# Substitutions in an antibody Fv against a Cro/CI family regulator

The target is a Cro/CI family transcriptional regulator from Acidithiobacillus.

Target sequence: MEPTPSLLLALQIAGSQRALAKLAGVSQPAVHKWVKGLSSPGLKASVQIERATNGAVRCSDLRPDIFGPPDTTPGTGPIKPSQLPLHRRNHDHE

Starting Fv, with the heavy chain (HC) and light chain (LC) each numbered sequentially: VH: EVQLVQSGAEVKKPGASVKVSCKASGYTFTDKDMYWVRQAPGQGLEWIGEIDPGKGETNFNEKFKSRATLTVDTSTSTAYLELSSLRSEDTAVYYCARAGLQYYWGQGTLVTVSS VL: DIQMTQSPSSLSASVGDRVTITCKASQNIYNLLAWFQQKPGKAPKGLIRSANILLSGVPSRFSGSGSGTDFTLTISSLQPEDFATYYCQQHFDVPYTFGQGTKVEIK

Folding the sequences together gives this model.
């Protein structure tokens, strides 16, 4: 299975599998499975990815089965990162 | 402004150890991994390993794993590379670099290993 | 280990030329490739991360493209300050290996 475009965008923003794992609060092997298309991010990981990417990757893009269909209407995007629990480390957003 | 300032050049004999420091400023030290890279004279770049300053976790190029130690001192925002059992082929410039989003490199530390 | 192979090893070019440097990975690294510039006696400087993301302060004449195993750094109009050695590096799996370098010299 191919990884989704949204997951690949998250990977691109993070810069490595290890970096994506840290911002999503999961192990690197979990990310590796996502990248290989063997599994998908869970609820918490999807929210953390949205927050860490400042909404560039939305949790609804990663898991439409949990968060509903991806939002295509401007101004009605997924829950903003400021509305969710933050990862304890600072966001990586250089 | 992010800066990585490394310790000065070292001259060592074969079999000795060297410890290179890298003092970071301009960002929260524990938020970003630190890479170590070396470059032998006239040669390309070689990745040695990385350390997570917040957790102390490390990953190494297997080539160096038995001889390299990466540590940090979070109170001084300083990362350290220690390389033991030095050989003449370890003569190189050693760089620290902030990992992930690769913007910043230290100025380099020349380590010369000669009899 | 993932091997990174750059082509060409060196090239000569004139100011204003379009320069293309390629980097090939021995396995799929998706989009996790960075490009660096290094001038003699200096530390490397980041140019591109994650295949095509231009780093802050890097002139727009630099661009990156590619995914999977085949990647390209392009300098659209070479400037005098661009004569340097260029390295690619993969960020997919440790060790994060570099290509052997491409030296761009003035003709």
């Amino acid at each position: 299975m191919e990884p989704t475009p949204s997951l690949l965008l998250a990977l691109q923003i993070a810069g490595s599998q290890r970096a994506l794992a840290k911002l999503a609060g999961v192990s690197q092997p979990a990310v590796h499975k996502w990248v290989k298309g063997l599994s998908s991010p869970g609820l918490k990981a999807s929210v953390q990815i949205e927050r860490a990417t400042n909404g560039a990757v939305r949790c609804s893009d990663l898991r439409p089965d949990i968060f509903g269909p991806p939002d295509t209407t401007p101004g009605t995007g997924p829950i903003k990162p400021s509305q969710l629990p933050l990862h304890r480390r600072n966001h990586d957003h250089e | 402004e992010v800066q990585l300032v490394q310790s000065g050049a070292e001259v060592k004999k074969p079999g000795a150890s060297v410890k290179v420091s890298c003092k970071a400023s301009g960002y929260t030290f524990t938020d970003k991994d630190m890479y170590w890279v070396r470059q032998a004279p006239g040669q390309g770049l070689e990745w040695i390993g990385e350390i997570d300053p917040g957790k102390g976790e490390t990953n190494f190029n297997e080539k160096f794993k038995s001889r390299a130690t990466l540590t940090v001192d979070t109170s001084t925002s300083t990362a350290y590379l220690e390389l033991s059992s030095l050989r003449s082929e370890d003569t190189a410039v050693y760089y620290c670099a902030r990992a992930g989003l690769q913007y910043y490199w230290g100025q380099g530390t020349l380590v010369t290993v000669s009899s | 280990d993932i091997q990174m192979t750059q082509s060409p090893s060196s090239l000569s070019a004139s100011v204003g030329d379009r320069v293309t440097i390629t980097c090939k990975a021995s396995q799929n690294i998706y989009n996790l490739l960075a490009w660096f510039q290094q001038k003699p006696g200096k530390a490397p400087k980041g140019l591109i991360r994650s295949a095509n993301i231009l780093l802050s302060g890097v002139p727009s004449r630099f661009s990156g493209s590619g995914s999977g195993t085949d990647f390209t750094l392009t300098i659209s109009s070479l400037q005098p300050e661009d004569f340097a050695t260029y390295y690619c590096q993969q960020h997919f799996d440790v060790p994060y290996t570099f290509g052997q370098g491409t030296k761009v010299e003035i003709k």

However plausible, all structures and binding effects here are computed predictions, not measurements.

## HC N59W + L101F

What do two new aromatic side chains do?

The modelled interface improves. HC N59 only grazes target R18, whereas tryptophan packs against it, plausibly because a broad ring suits arginine's flat, charged end. HC 101 trades leucine's contact with target E94 for phenylalanine's with target I13, a more natural hydrophobic partner. HC E57 loses its salt bridge to target R18. Both substitutions are carried forward, their separate contributions unknown.

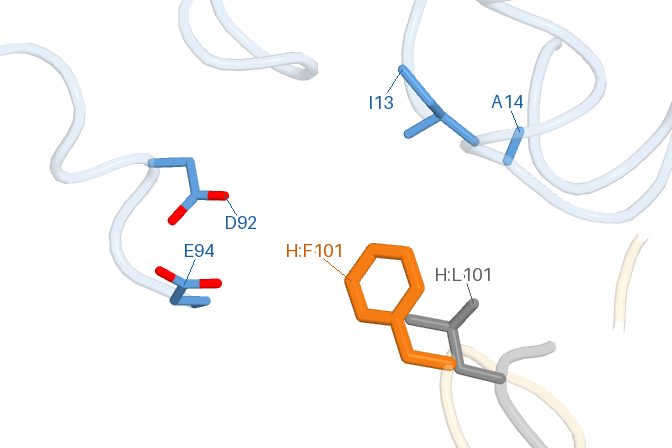
HC L101F near target I13, A14 and E94, with the old side chain gray, the new one orange and target residues blue. Each close-up shows one of several predicted models, with close polar atoms joined by dashes; the text follows the consensus of the predictions, so the two can differ.

## LC N31D + N52Q

Can close relatives replace two asparagines?

Predicted binding is greatly reduced relative to the best design so far. LC N31 hydrogen-bonds to the target L8 backbone and packs against target Q12, to which LC N52 hydrogen-bonds. The mutant cannot be placed reliably. Aspartate's lack of a side-chain donor or glutamine's extra length could be responsible.

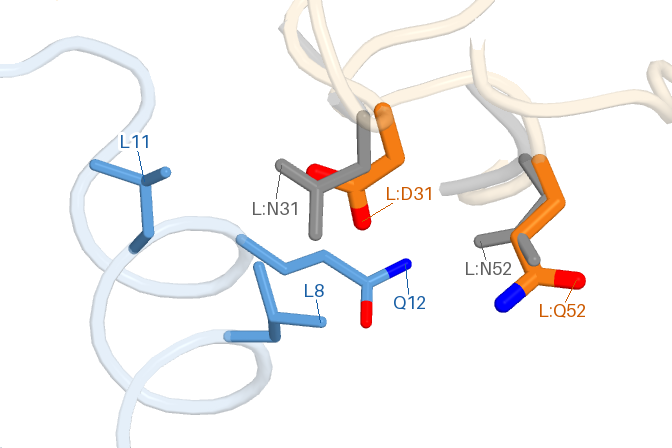
LC N31D + N52Q laid onto the earlier pose, beside target L8, L11 and Q12.

## LC L32F

How does a ring compare with leucine in CDR-L1?

The substitution is predicted to be strongly deleterious. LC L32 rests against target L11, G15 and S16, and with phenylalanine no dependable binding geometry emerges. Packing against glycine means approaching the backbone closely, which probably leaves too little room for a ring.

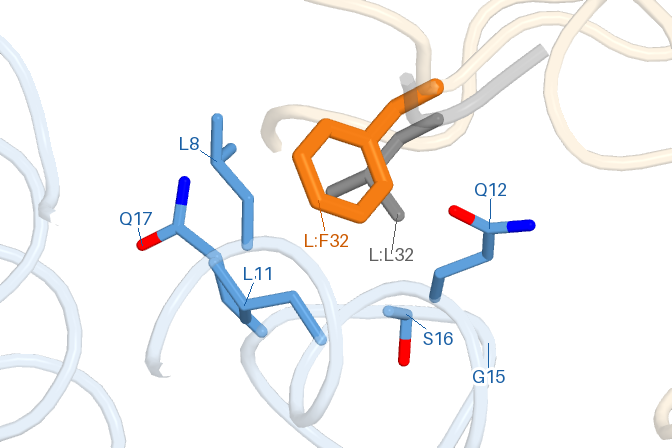
LC L32F with target L11, G15 and S16.

## LC Y30F + N31W

What follows from removing a hydroxyl and enlarging the next residue?

The modelled interface deteriorates sharply. LC F30 keeps tyrosine's contacts with target L8 and V35, but not P3. LC W31 packs against target L8, Q12, G77 and P78, giving up the hydrogen bond to L8. Target Q12 also loses its backbone bond to LC R49 and its packing with LC I53, which now meets target I79. Tryptophan's bulk may disturb the fit despite its wider reach.

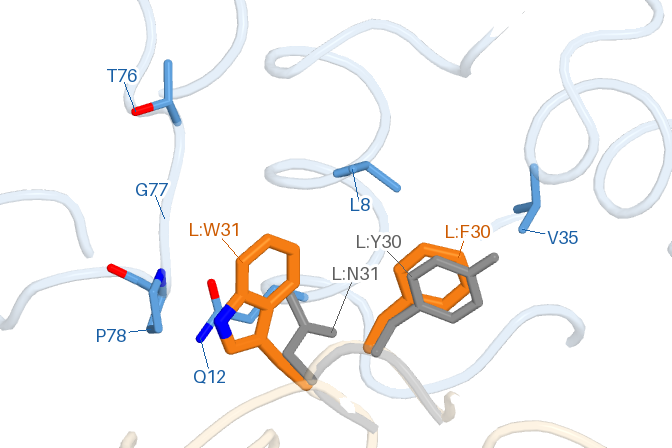
LC Y30F + N31W near target L8, Q12, V35 and P78, with the old binder laid onto the new pose.

## LC Y30P + S50D

How do proline and aspartate fare in these loops?

This mutant scores far below the best design so far, and its placement is uncertain. Proline removes the LC Y30 ring that covers target P3, L8 and V35. LC S50 packs against and hydrogen-bonds with target Q12, including its backbone, where a carboxylate may be a poor replacement for a small hydroxyl.

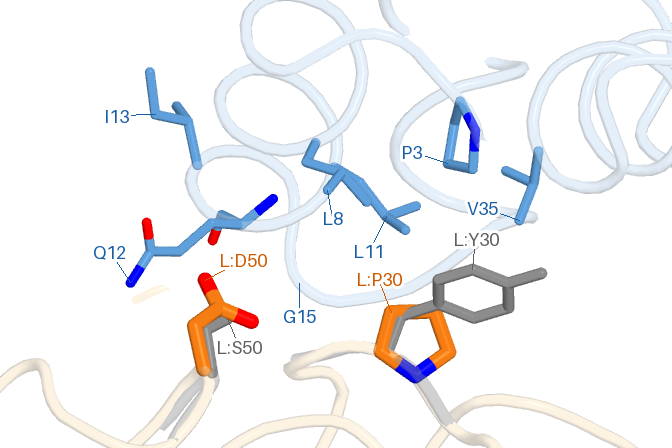
LC Y30P + S50D laid onto the earlier pose, with target L8, Q12 and V35.

## LC I53E

What if an acid replaces isoleucine in CDR-L2?

Predicted affinity decreases. Isoleucine packs against target Q12, but glutamate only brushes it, and LC S50 loses its backbone's hydrogen bond to that residue. New hydrogen bonds, from HC F101 to target E94 and LC R49 to target A14, apparently do not compensate for the looser hold on Q12.

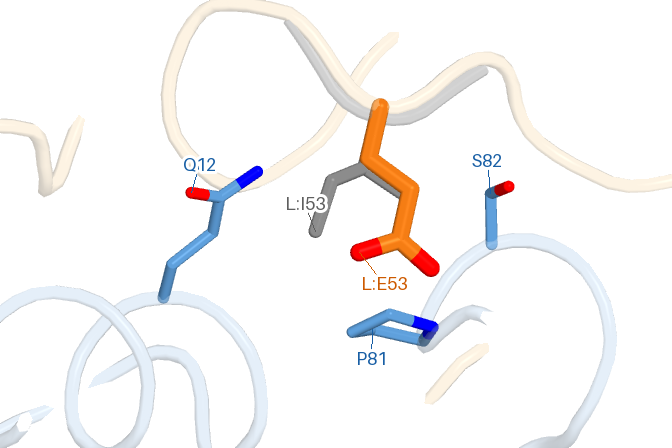
LC I53E near target Q12, P81 and S82, with the old binder laid onto the new pose.

## HC D52E + LC L32F

What happens when a longer acid accompanies LC L32F?

Predicted binding is greatly reduced, and no trustworthy pose is found. Before the change, HC D52 forms a salt bridge with target K22, and LC L32 contacts target L11, G15 and S16. Phenylalanine alone already causes a large predicted loss, so the glutamate's effect cannot be judged.

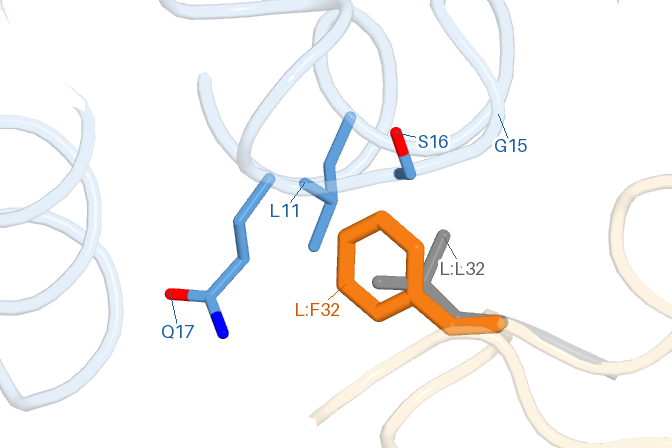
LC L32F laid onto the earlier pose, beside target L11, G15, S16 and Q17.

## HC D33Q + W59D

Can a negative charge move from CDR-H1 to CDR-H2?

The modelled interface deteriorates. HC D33 forms salt bridges with target R18 and K22, whereas glutamine packs against target A19. HC D59 keeps tryptophan's packing with target R18 and adds a salt bridge, but HC E50 loses its own.

The pose shifts, gaining hydrogen bonds to target G15, S16 and K22 while separating LC Y30 from target V35 and breaking the bond from LC N31 to target L8. Where the acid sits seems to matter.

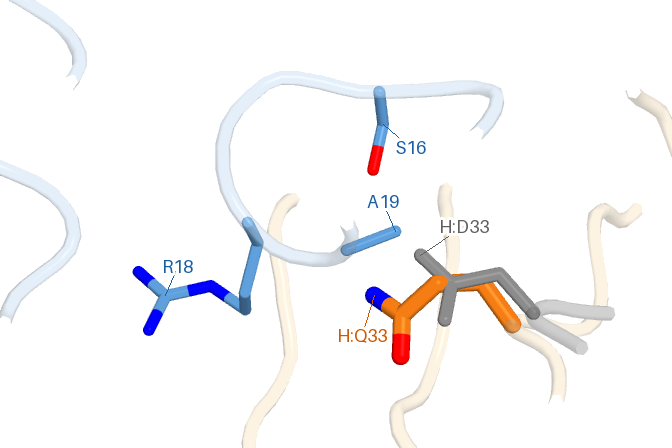
HC D33Q near target S16, R18 and A19, with the old binder laid onto the new pose.

## LC Y30D + L32W

What do an acid and a tryptophan bring to CDR-L1?

Predicted affinity decreases steeply, leaving the mutant without a reliable pose. Aspartate is probably ill suited to tyrosine's nonpolar partners, target P3, L8 and V35. Tryptophan, like phenylalanine, may overfill leucine's place against target L11, G15 and S16.

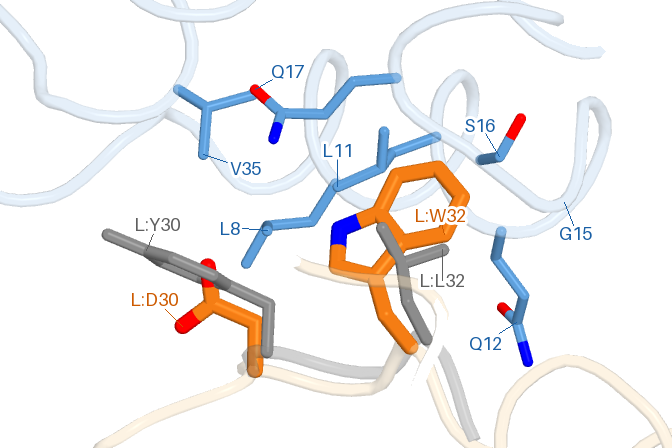
LC Y30D + L32W laid onto the earlier pose, with target L8, L11, G15 and V35.

## LC N31L + I53T

What if one neighbor of target Q12 becomes less polar and another more so?

Predicted binding is essentially unchanged. LC L31 keeps the packing with target Q12 but lacks asparagine's bond to target L8, and LC T53 only skims Q12, which isoleucine packs against. LC R49 and S50 each lose a hydrogen bond to target Q12. These losses do not explain the neutral result, and the substitutions may offset each other. Neither is kept.

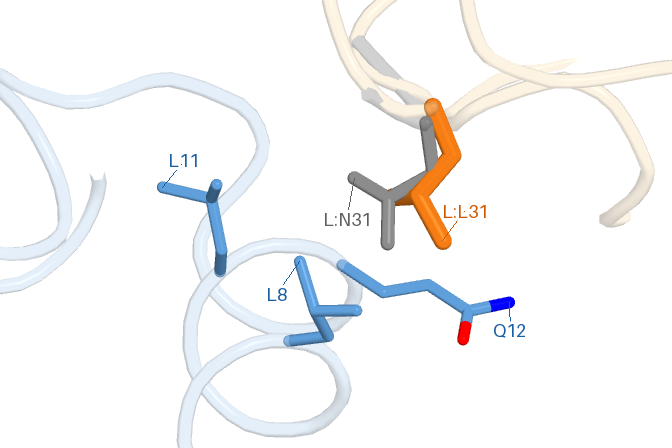
LC N31L with target L8, L11 and Q12.

## LC N31A

What does trimming this side chain to a methyl group do?

Predicted affinity increases greatly, and the substitution joins the best design so far. Alanine still packs against target Q12 but drops the bond to target L8, which is evidently dispensable. LC Y30 exchanges target P3 for L11, while LC R49 loses its bond to target Q12 and LC I53 its packing there.

The contacts alone do not account for the gain. A small residue may let the loop settle against the helix, consistent with aspartate, tryptophan and leucine bringing no gain, although each came with a second substitution.

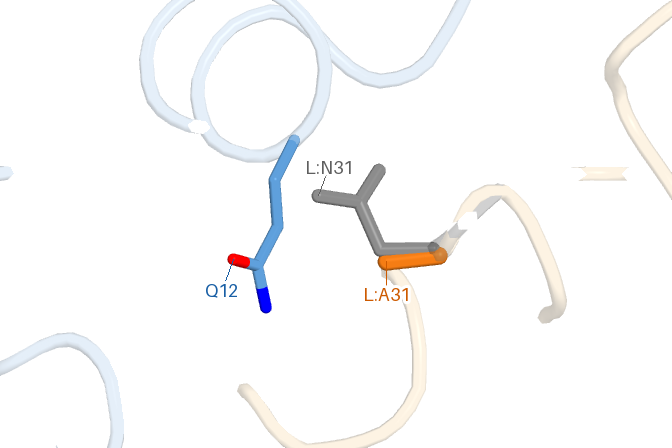
LC N31A beside target Q12, with the old binder laid onto the new pose.

## HC Q102E + LC F92Y

Do conservative changes in the two CDR3 loops matter?

The pair is predicted to be neutral and is not retained. HC Q102 packs against target E94, while glutamate, perhaps repelled, has no lasting contact. LC Y92 preserves phenylalanine's packing and backbone hydrogen bond with target Q17 but leaves target V35. Neither lost contact appears essential.

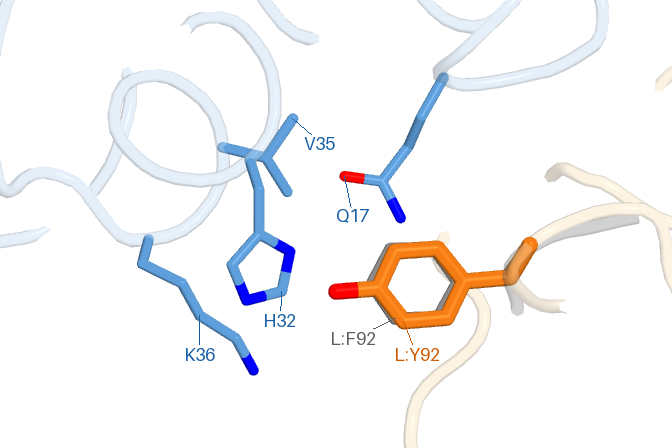
LC F92Y with target Q17, H32, V35 and K36.

## HC A99F + LC D93L

What comes of changing two residues without persistent target contacts?

The modelled interface improves, and both substitutions are carried forward. HC F99, like alanine, has no stable target partner, and LC L93 only lightly meets target Q17 and H32. Elsewhere, the HC D31 backbone gains a hydrogen bond to target K22, and HC F101 regains packing with target I13. The benefit may be indirect, through loop shape, and cannot be assigned to either substitution.

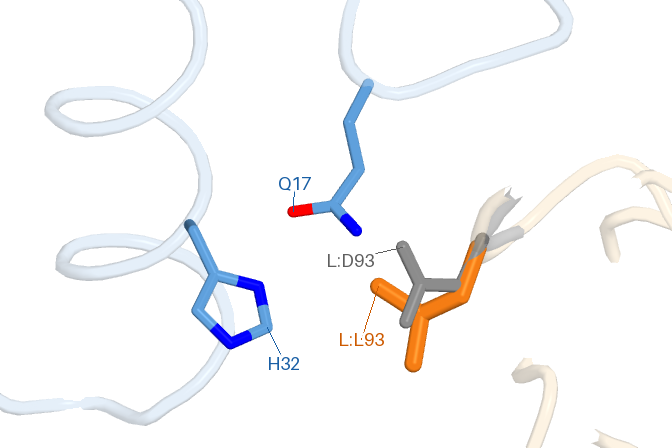
LC D93L with target Q17 and H32.

## HC R98N

How much does an arginine near the target's acidic tail contribute?

The mutant scores about level with the best design so far, so arginine stays. Although HC R98 forms a salt bridge with target E94 in the starting design, it now only grazes target D92, H93 and E94. Asparagine makes no lasting contact, but there seems to be little to lose.

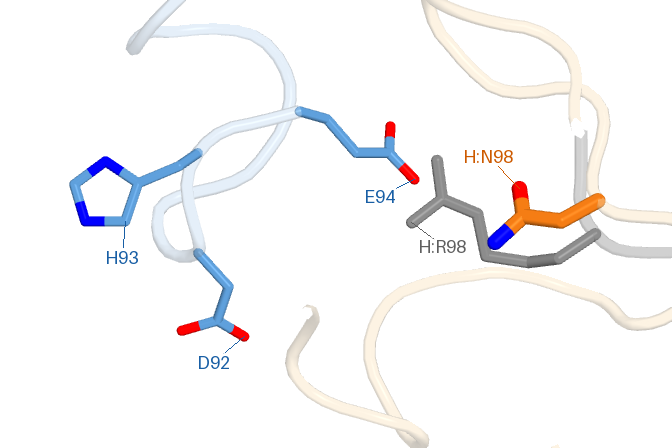
HC R98N with target D92, H93 and E94.

## LC N52Y + F92L

What results from adding one ring and removing another?

Together they are predicted to be strongly deleterious. LC 52 exchanges a hydrogen bond to target Q12 for packing with target P78. LC L92 retains the contacts with target Q17 but loses target V35. Since the mutant containing LC F92Y tolerates losing V35, suspicion falls on the Q12 bond, though no mutant isolates it.

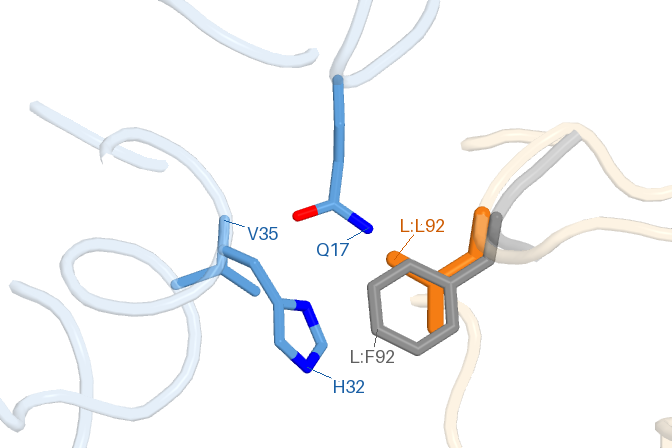
LC F92L with target Q17, H32 and V35.

## HC F101Y + LC R49L

What happens when both partners of target I13 change?

This mutant scores far below the best design so far. HC F101 packs against target I13 and P85, whereas tyrosine hydrogen-bonds to the I13 backbone. Framework residue LC R49 bonds to that backbone before the change, while leucine makes no sustained contact. The new bond, even with HC F99 now against target G15, apparently cannot replace what is lost.

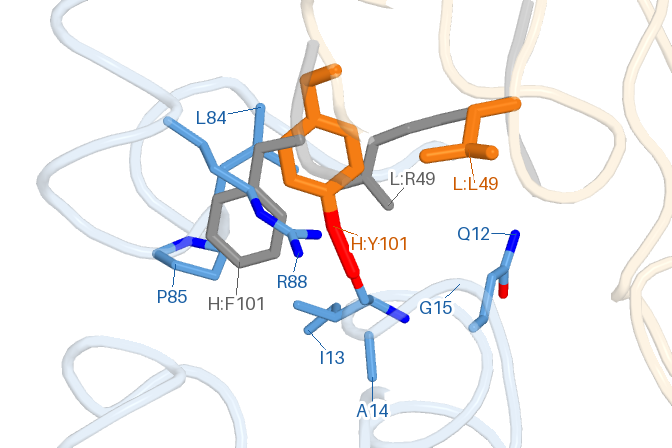
HC F101Y + LC R49L with target I13, G15 and P85.

## The overall best design and what the target wants

The best design carries HC N59W + A99F + L101F and LC N31A + D93L. It scores far above the start, and its interface is modelled with confidence.

Final sequence: VH: EVQLVQSGAEVKKPGASVKVSCKASGYTFTDKDMYWVRQAPGQGLEWIGEIDPGKGETWFNEKFKSRATLTVDTSTSTAYLELSSLRSEDTAVYYCARFGFQYYWGQGTLVTVSS VL: DIQMTQSPSSLSASVGDRVTITCKASQNIYALLAWFQQKPGKAPKGLIRSANILLSGVPSRFSGSGSGTDFTLTISSLQPEDFATYYCQQHFLVPYTFGQGTKVEIK

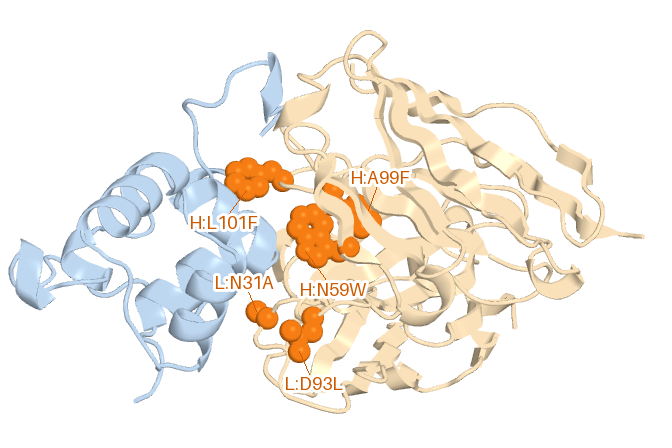
The final complex, with the target pale blue, the binder pale orange and side chains that differ from the start as orange spheres.

The predictions favor a close light-chain fit along target L8 to Q17. That means alanine at LC 31, the clearest single gain, leucine at LC 32, and tyrosine at LC 30 over target L8 and V35. They also favor keeping hydrogen-bonding side chains at LC R49, S50 and N52 for target Q12 and I13, isoleucine at LC 53, and an aromatic residue at LC 92 against target Q17.

On the heavy chain, the favored design meets target R18 with acids at HC 33, 50 and 52 and tryptophan at HC 59, while HC D33 also pairs with target K22. Phenylalanine at HC 101 covers target I13 and P85. Hydrophobic residues at HC 99 and LC 93 are predicted to be beneficial as a pair.

The predictions argue against a ring at LC 32 and glutamate at LC 53. Less certainly, because the evidence comes from paired substitutions, they disfavor proline or aspartate at LC 30, tryptophan or aspartate at LC 31, and replacing HC D33 or LC R49, S50 or N52. Contacts with the target's acidic tail appear to matter little.